Engineer: A glutamate lies between a valine and a lysine on one strand of bacterial large ribosomal subunit protein uL24, and our starting nanobody touches both its side chain and its backbone.

The target sequence is: MSIPRIKKGDTVAAIAGVNAGKSGKVLQVVPAKGRVLVEGVNLGKKTLRKTQDTPQGGIVEKEKPMALSNVLLYCPECKKGVRTGRAQDGERRTRKCKSCGHAFDS

The starting binder is: QVQLAETGGGLVQPGGARTLSCAASESLSSFFSVGWYRQAPGKPRELVAEINIYGFTHYGDSLKGRFTISRDNAANTVNLQMNNLAPEDTALYYCNAAKRLGPYRQLYWGQGTQVTVSS

Here is the predicted structure of the unmutated complex.
């Protein structure tokens, strides 16, 4: 079974649109729609009502889904989004930075 | 109550430099991101710089190369180094912070500090 290119908890960099150059951790992948939620990226505003249980209502932000094709896995050694290859680590396959060989699945 | 306090504003000559500092009433580690916005009279508030808890930075498009944001965890401050200032940089500069609130990000703002780049 192949390893997904992007999975929850990965650090990714946005490569297109108004969010290009922003990086964050993947909060959720929605595979059926080809979408991803990235912490701090593609933010929208929302107004929350003040209640006795939520006294800090008001305007907040929420990550909006963005296309998986618009993100790359962030390599901490290259300090940018990179393409990945696969490598054998014992009996399993792992994701590896094509530029520097950094292993993402250690 | 989260409180953010900006310092370092004032009058600066064109070509000059200035460092803004933002102190928070609680540890900066409790915020997912902190940063700076600015607003000139009659213009919308715009992003200057932000830095998240993981160290990633992002700058406004028109500010590339002149401004640097940094986090000083020991002093519990977020600093904005501004170089080569020009009259168009005249604005009220606001410290901003974001905290995770379930699926949302709660925003906090300082009162602002004025930077004026004179003739």
């Amino acid at each position: 079974m192949s390893i997904p290119r992007i999975k929850k908890g990965d650090t990714v960099a946005a490569i297109a649109g108004v969010n290009a150059g922003k990086s964050g951790k993947v909060l959720q992948v929605v595979p059926a729609k080809g979408r991803v939620l990235v912490e701090g990226v593609n933010l929208g505003k929302k107004t929350l009502r003040k209640t006795q249980d939520t006294p800090q209502g008001g305007i907040v932000e929420k990550e909006k889904p963005m296309a998986l094709s618009n993100v790359l896995l962030y390599c901490p050694e290259c300090k940018k989004g990179v393409r990945t290859g696969r490598a054998q680590d014992g009996e399993r396959r792992t994701r590896k930075c094509k530029s520097c060989g950094h292993a993402f699945d250690s | 109550q989260v409180q953010l306090a900006e310092t370092g504003g004032g009058l600066v000559q064109p070509g000059g430099a200035r460092t803004l500092s933002c102190a928070a009433s609680e540890s900066l580690s409790s915020f997912f991101s902190v940063g700076w916005y600015r607003q000139a009279p009659g213009k919308p508030r715009e992003l200057v710089a932000e830095i998240n808890i993981y160290g990633f930075t992002h700058y406004g498009d028109s500010l590339k190369g002149r401004f640097t944001i940094s986090r000083d965890n020991a002093a519990n401050t977020v600093n904005l180094q501004m170089n080569n200032l020009a009259p168009e940089d005249t604005a009220l500069y606001y410290c901003n912070a974001a905290k995770r609130l379930g699926p949302y990000r709660q925003l906090y703002w300082g009162q602002g500090t004025q930077v004026t780049v004179s003739s």

Analyst: That is target Glu61, numbering each chain sequentially rather than by an antibody scheme. All structures and outcomes here are computed, and none has been measured. Changed residues are always the binder's, and the partners they touch are the target's.

Engineer: The first candidate changes tyrosine 54 to valine in CDR2 and leucine 107 to tyrosine in CDR3. Tyr54 rests against target Lys25 and hydrogen-bonds to Glu39, while Leu107 touches Glu61. What happens?

Analyst: It ranks about the same, so we keep the start as the working design. Val54 only grazes Lys25, while Tyr107 hydrogen-bonds to Glu61. Binder Arg105 shifts its salt bridge from Glu61 to Glu39, and gains and losses may cancel.

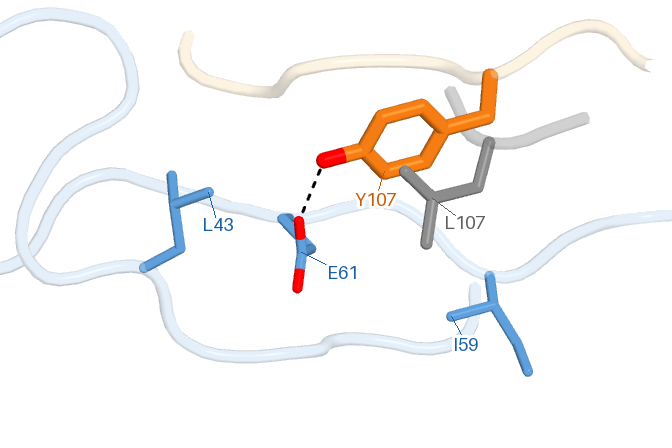
Leucine 107 to tyrosine near Leu43, Ile59 and Glu61, with the old side chain gray, the new one orange and target residues blue. Throughout, dashed lines are the polar contacts of just the one model drawn; the description keeps to bonds found in a majority of the models.

Engineer: What about proline 103 to tyrosine with tyrosine 104 to aspartate? In CDR3, Pro103 brushes Lys62 and Glu63, and Tyr104 lies against Lys46, Leu48, Val60 and Lys62.

Analyst: This ranks far worse, with no reliable pose. Aspartate probably cannot cover that largely nonpolar surface, though losing proline's rigidity could also matter.

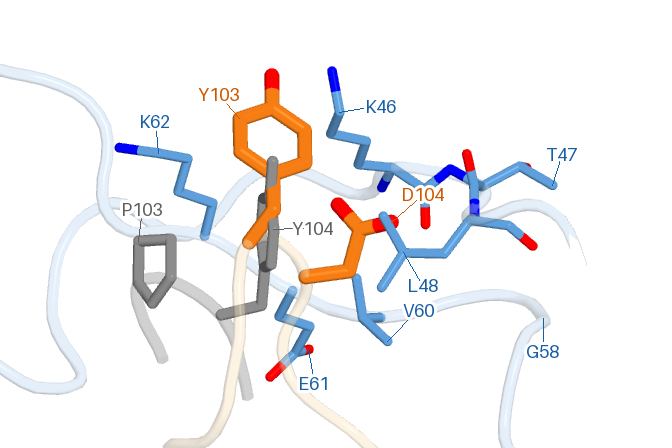
Tyrosine 104 to aspartate and proline 103 to tyrosine, overlaid on the earlier pose near Lys46, Leu48, Val60 and Lys62.

Engineer: Suppose we take tyrosine 104 to leucine, at that same patch, and asparagine 52 to histidine, where CDR2 skims Ser23?

Analyst: The modelled interaction gets weaker and the placement becomes uncertain. Leucine may cover less of the patch, but the histidine could equally be responsible.

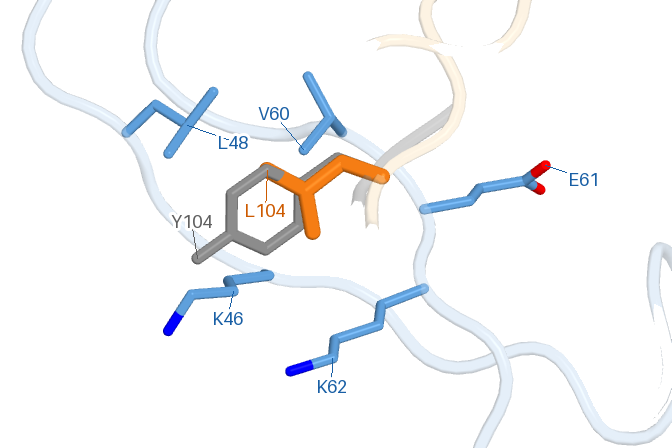
Tyrosine 104 to leucine beside Lys46, Leu48, Val60 and Lys62.

Engineer: Next come asparagine 52 to leucine and tyrosine 108 to asparagine. The old residues make only glancing contact, with Ser23 and Gln56 respectively.

Analyst: The ranking holds level, and neither change is kept. Leu52 brushes Ser23 and Glu39, and Asn108 has no lasting partner. Both positions seem peripheral.

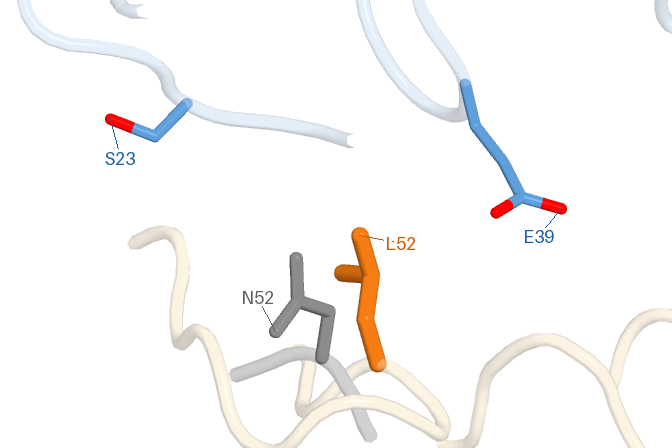
Asparagine 52 to leucine near Ser23 and Glu39.

Engineer: And phenylalanine 56 to leucine with glutamine 106 to serine? Phe56 in CDR2 covers Thr11, Ser23 and Tyr74, while Gln106 in CDR3 grazes Gln56 and Val60.

Analyst: Little changes in the ranking, so the start stays. Leu56 loses Thr11 but retains Ser23 and Tyr74, and Ser106 remains marginal. A smaller hydrophobic side chain apparently suffices at 56.

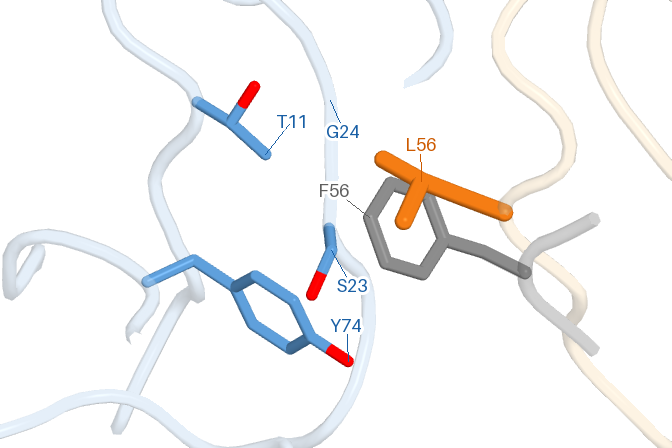
Phenylalanine 56 to leucine beside Thr11, Ser23 and Tyr74.

Engineer: Now take serine 33 to arginine and tyrosine 54 to arginine. Ser33 in CDR1 has no stable contact, and Tyr54 meets Lys25 and Glu39.

Analyst: That ranks better and becomes the working design. Arg33 forms a salt bridge with Glu61, and Arg54 with Glu39, despite the like charge of Lys25 nearby. Binder Arg100 loses its bridges to Glu39 and Glu63, but Arg105 picks up Glu63. Matching these glutamates with positive charge probably helps, though the two contributions cannot be separated.

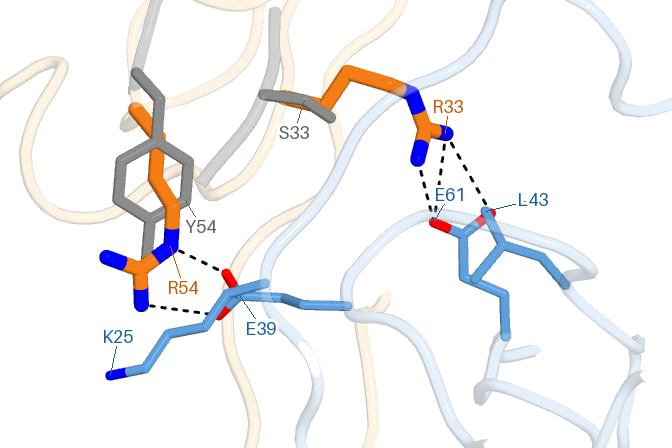
Serine 33 to arginine and tyrosine 54 to arginine near Lys25, Glu39 and Glu61.

Engineer: How do glutamate 50 to tryptophan and tyrosine 104 to tryptophan fare? Glu50 just reaches Lys22, and Tyr104 now hydrogen-bonds to Lys46 besides covering its patch.

Analyst: The modelled interaction gets much weaker, and no dependable pose emerges. Either bulky ring might crowd the interface.

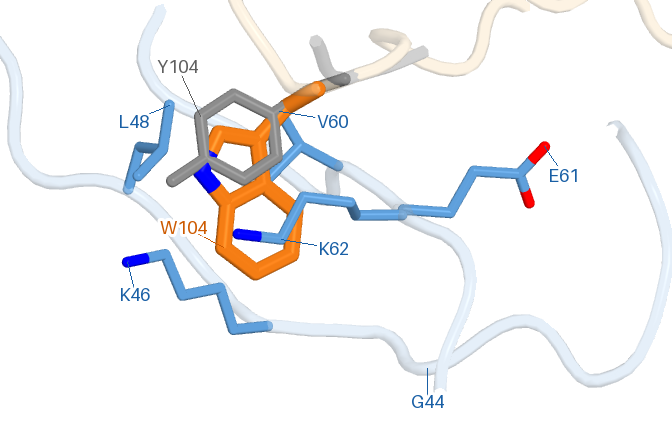
Tyrosine 104 to tryptophan beside Lys46, Leu48, Val60 and Lys62.

Engineer: This candidate combines phenylalanine 31 to leucine, asparagine 52 to aspartate, arginine 105 to leucine and glutamine 106 to arginine. Phe31 has no regular partner, and Asn52 skims Ser23. Arg105 pairs backbones with Glu61 and bridges to Glu63, while Gln106 touches Val60 and hydrogen-bonds to the Gly57 backbone.

Analyst: The modelled interaction gets stronger, and all four carry forward. Leu105 keeps the backbone bond and nestles against Leu43 and Glu61. Arg106 holds Gly57 and adds a hydrogen bond to Gln56, while binder Arg100 regains Glu39 and Glu63. Leu31 and Asp52 contribute little contact. Plausibly leucine supplies nonpolar packing and leaves Glu63 to Arg100, but no change is isolated.

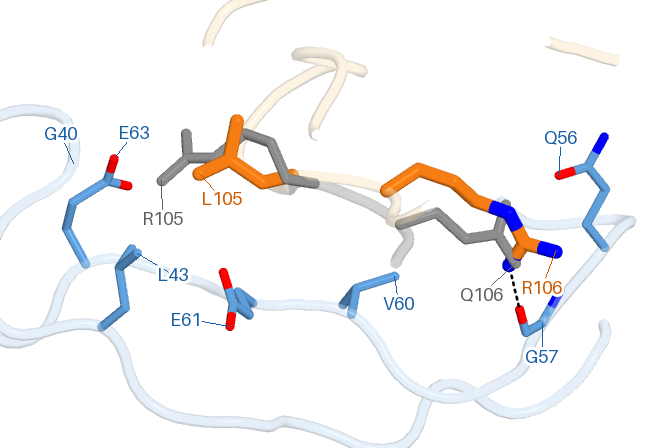
Arginine 105 to leucine and glutamine 106 to arginine near Leu43, Gln56, Gly57 and Glu61.

Engineer: Consider phenylalanine 32 to tryptophan, arginine 54 to lysine, arginine 100 to serine and arginine 106 to tyrosine. Phe32 lies on Glu39 and Gly40, Arg54 bridges to Glu39, Arg100 to Glu39 and Glu63, and Arg106 holds Gln56 and Gly57.

Analyst: Together they rank far worse. Trp32 keeps the same partners and Tyr106 leans on Gln56 and Val60, but Lys54 and Ser100 lose hold of the target. The missing salt bridges are the likeliest cause, and lysine does not reproduce arginine's contact here.

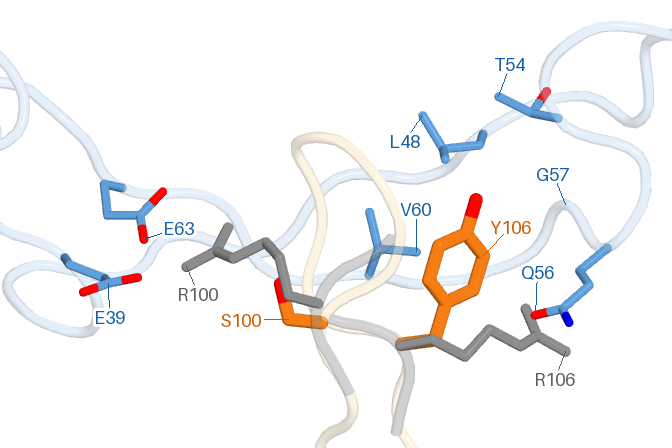
Arginine 106 to tyrosine and arginine 100 to serine near Glu39, Gln56, Val60 and Glu63.

Engineer: What of arginine 100 to isoleucine with tyrosine 104 to aspartate? Arg100 bridges those two glutamates, and Tyr104 covers Leu48, Val60 and Lys62.

Analyst: The candidate ranks far worse and cannot be placed with confidence. Isoleucine cannot form salt bridges and aspartate offers little nonpolar surface, so both may hurt.

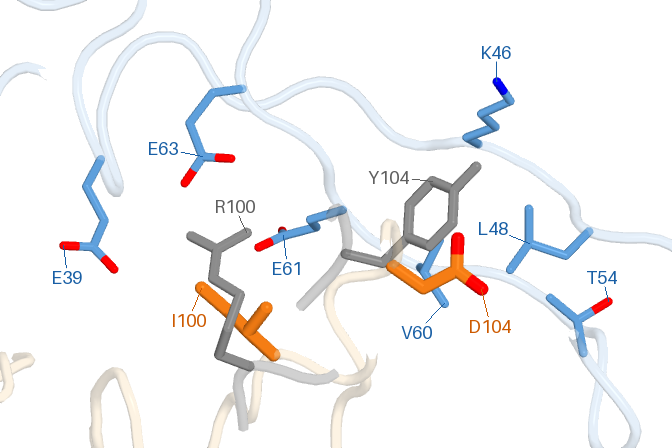
Arginine 100 to isoleucine and tyrosine 104 to aspartate, overlaid on the earlier pose near Glu39, Leu48, Val60 and Glu63.

Engineer: Then there are leucine 105 to proline and leucine 107 to glutamine. Both leucines touch Glu61, and Leu105 also has Leu43 and the backbone bond.

Analyst: A much weaker modelled interaction results, without a trustworthy pose. Proline lacks an amide hydrogen and restricts the backbone, so it may disrupt pairing with the target strand. Glutamine's share is unknown.

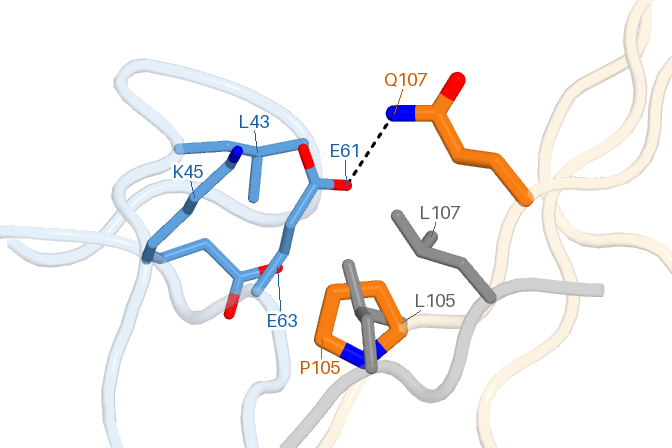
Leucine 105 to proline and leucine 107 to glutamine near Leu43 and Glu61.

Engineer: Take arginine 33 to leucine, phenylalanine 56 to leucine, tyrosine 104 to histidine and leucine 107 to phenylalanine. Arg33 and Leu107 meet Glu61, Phe56 covers Thr11, Ser23 and Tyr74, and Tyr104 covers Leu48, Val60 and Lys62.

Analyst: It ranks far worse, and its pose is unresolved. Leu56 and an aromatic at 107 are tolerated in earlier candidates, so suspicion falls on removing Arg33's charge or putting a smaller, polar ring at 104.

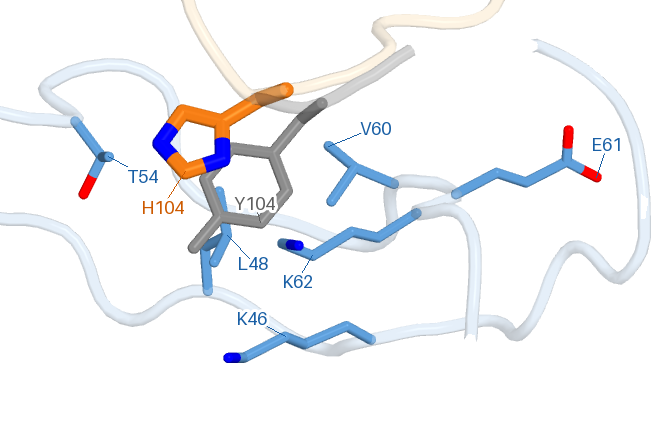
Tyrosine 104 to histidine, overlaid on the earlier pose near Leu48, Val60 and Lys62.

Engineer: How about leucine 105 to methionine and leucine 107 to asparagine, again where the binder meets Leu43 and Glu61?

Analyst: The modelled interaction is essentially unchanged, and the leucines stay. Met105 preserves the backbone bond, and Asn107 hydrogen-bonds to Glu61, although some packing and binder Arg33's salt bridge disappear. At 105, backbone pairing seems to matter more than the exact side chain.

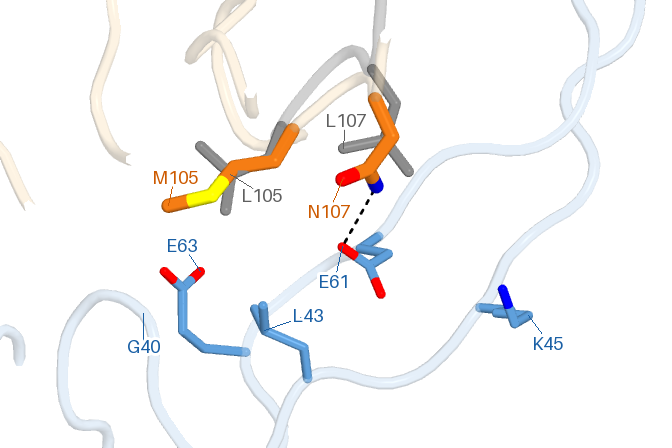
Leucine 105 to methionine and leucine 107 to asparagine near Leu43 and Glu61.

Engineer: Next are glycine 55 to aspartate in CDR2 and leucine 101 to glutamate in CDR3. Neither old residue has a consistent target contact.

Analyst: This ranks better, so both join the working design. The new residues have no consistent contact either, though binder Arg54 now rests on Lys25 and Arg106 on Val60. The contacts do not clearly explain the gain.

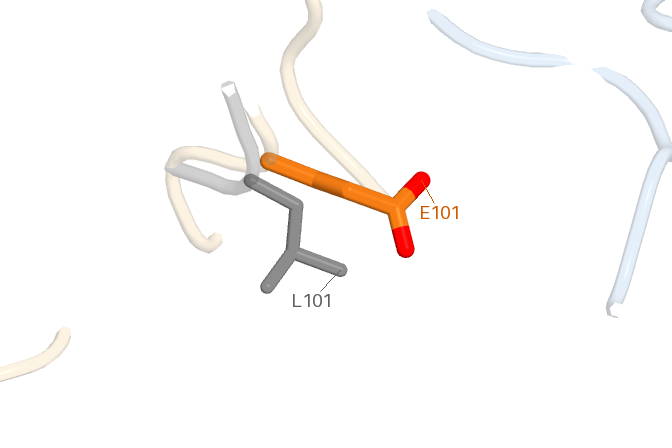
Leucine 101 to glutamate, with no target residue close enough to draw.

Engineer: And arginine 106 to serine with tyrosine 108 to glutamine? Arg106 holds the Gly57 backbone and Val60, while Tyr108 has no steady partner.

Analyst: The two designs rank about equally, and we keep the existing one. Ser106 merely grazes Val60 and Gln108 stays uninvolved, suggesting that Arg106's contacts are dispensable.

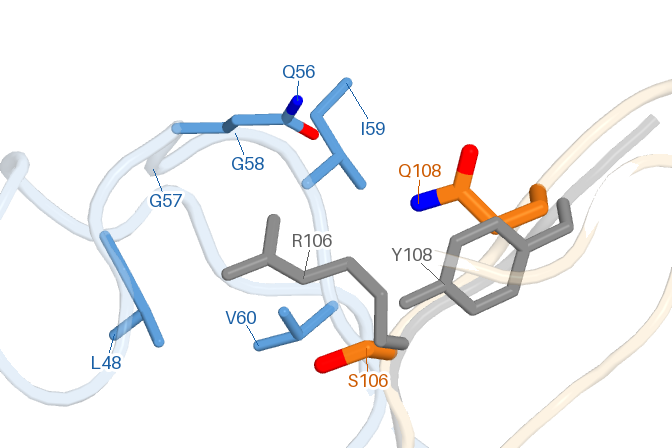
Arginine 106 to serine and tyrosine 108 to glutamine near Gly57 and Val60.

Engineer: What follows from phenylalanine 32 to tyrosine and tyrosine 104 to valine? Phe32 lies on Glu39 and Gly40, and Tyr104 spans Lys46, Leu48, Val60 and Lys62.

Analyst: The pair ranks worse. Tyr32 keeps its partners and adds a hydrogen bond to the Glu39 backbone, but Val104 reaches only Val60 and Lys62. Uncovering Lys46 and Leu48 is the likelier cost.

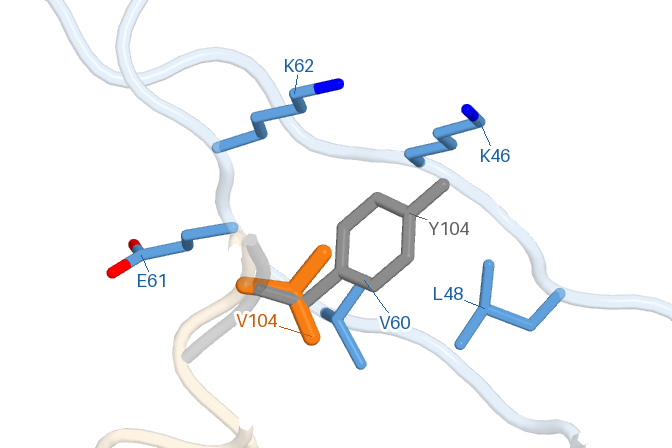
Tyrosine 104 to valine beside Lys46, Leu48, Val60 and Lys62.

Engineer: Suppose we make arginine 33 to methionine and phenylalanine 56 to glutamine, at the Glu61 salt bridge and the patch of Thr11, Ser23 and Tyr74?

Analyst: The modelled interaction gets weaker. Met33 finds no partner, and Gln56 of the binder hydrogen-bonds to Ser23 but leaves Thr11 and Tyr74. Binder Arg54 also trades Glu39 and Lys25 for Ser23. The new hydrogen bonds apparently cannot repay the lost packing and salt bridges.

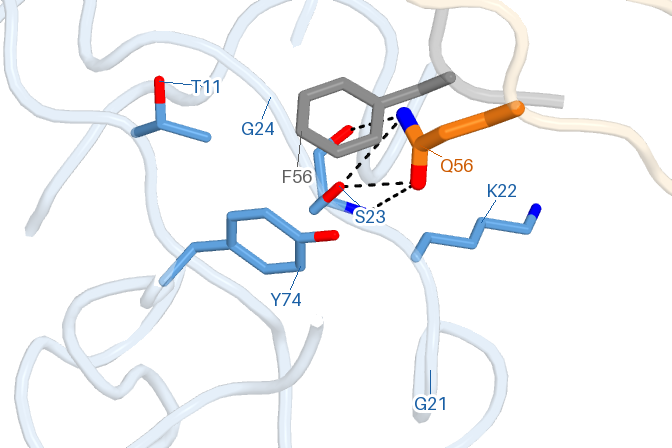
Phenylalanine 56 to glutamine near Thr11, Ser23 and Tyr74.

Engineer: What about tyrosine 104 to leucine with arginine 106 to tyrosine? Tyr104 spans Lys46, Leu48, Val60 and Lys62, and Arg106 touches Gly57 and Val60.

Analyst: The ranking is about even, so the working design stands. Leu104 reaches only Val60 and Lys62, but Tyr106 covers Leu48 and Val60. That may compensate, since the earlier leucine and valine candidates rank worse without this neighbouring ring.

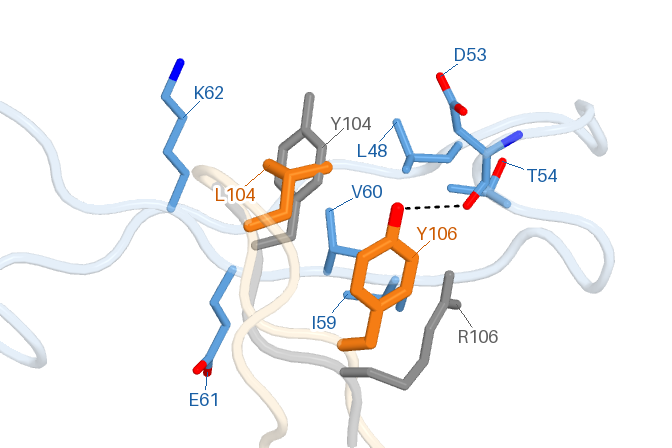
Tyrosine 104 to leucine and arginine 106 to tyrosine near Leu48, Val60 and Lys62.

Engineer: Which design is best overall?

Analyst: It carries Leu31, Arg33, Asp52, Arg54, Asp55, Glu101, Leu105 and Arg106. It ranks far better than the start, with a confidently predicted interface.

Its sequence is: QVQLAETGGGLVQPGGARTLSCAASESLSSLFRVGWYRQAPGKPRELVAEIDIRDFTHYGDSLKGRFTISRDNAANTVNLQMNNLAPEDTALYYCNAAKREGPYLRLYWGQGTQVTVSS

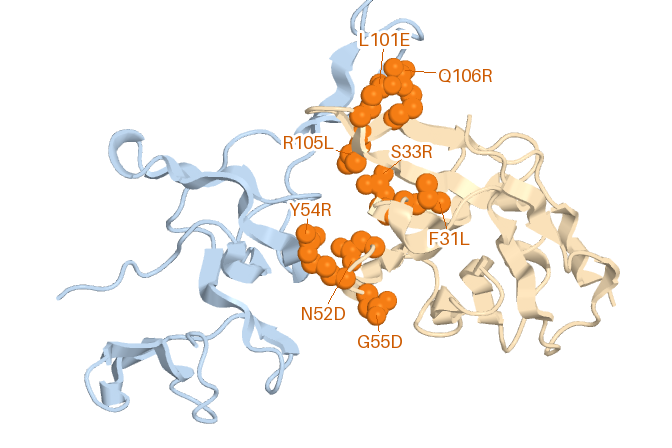
The final complex, with the target pale blue, the binder pale orange and side chains that differ from the start as orange spheres.

Engineer: So what does this target want from a binder?

Analyst: The predictions favor arginines at binder positions 33, 54 and 100, facing target Glu61, Glu39 and Glu63. They favor Tyr104 across Lys46, Leu48, Val60 and Lys62, and a residue at 105, such as leucine, that preserves backbone pairing with Glu61. Hydrophobic side chains suit position 56 against target Tyr74, and Phe32 covers Glu39 and Gly40. Positions 106 to 108 appear more forgiving.

With the caution that every change comes in combination, the predictions argue against stripping several salt bridges, placing proline at 105 or making 56 polar. At 104, they disfavor aspartate, histidine and tryptophan, as well as smaller hydrophobic side chains unless a neighbour covers Leu48.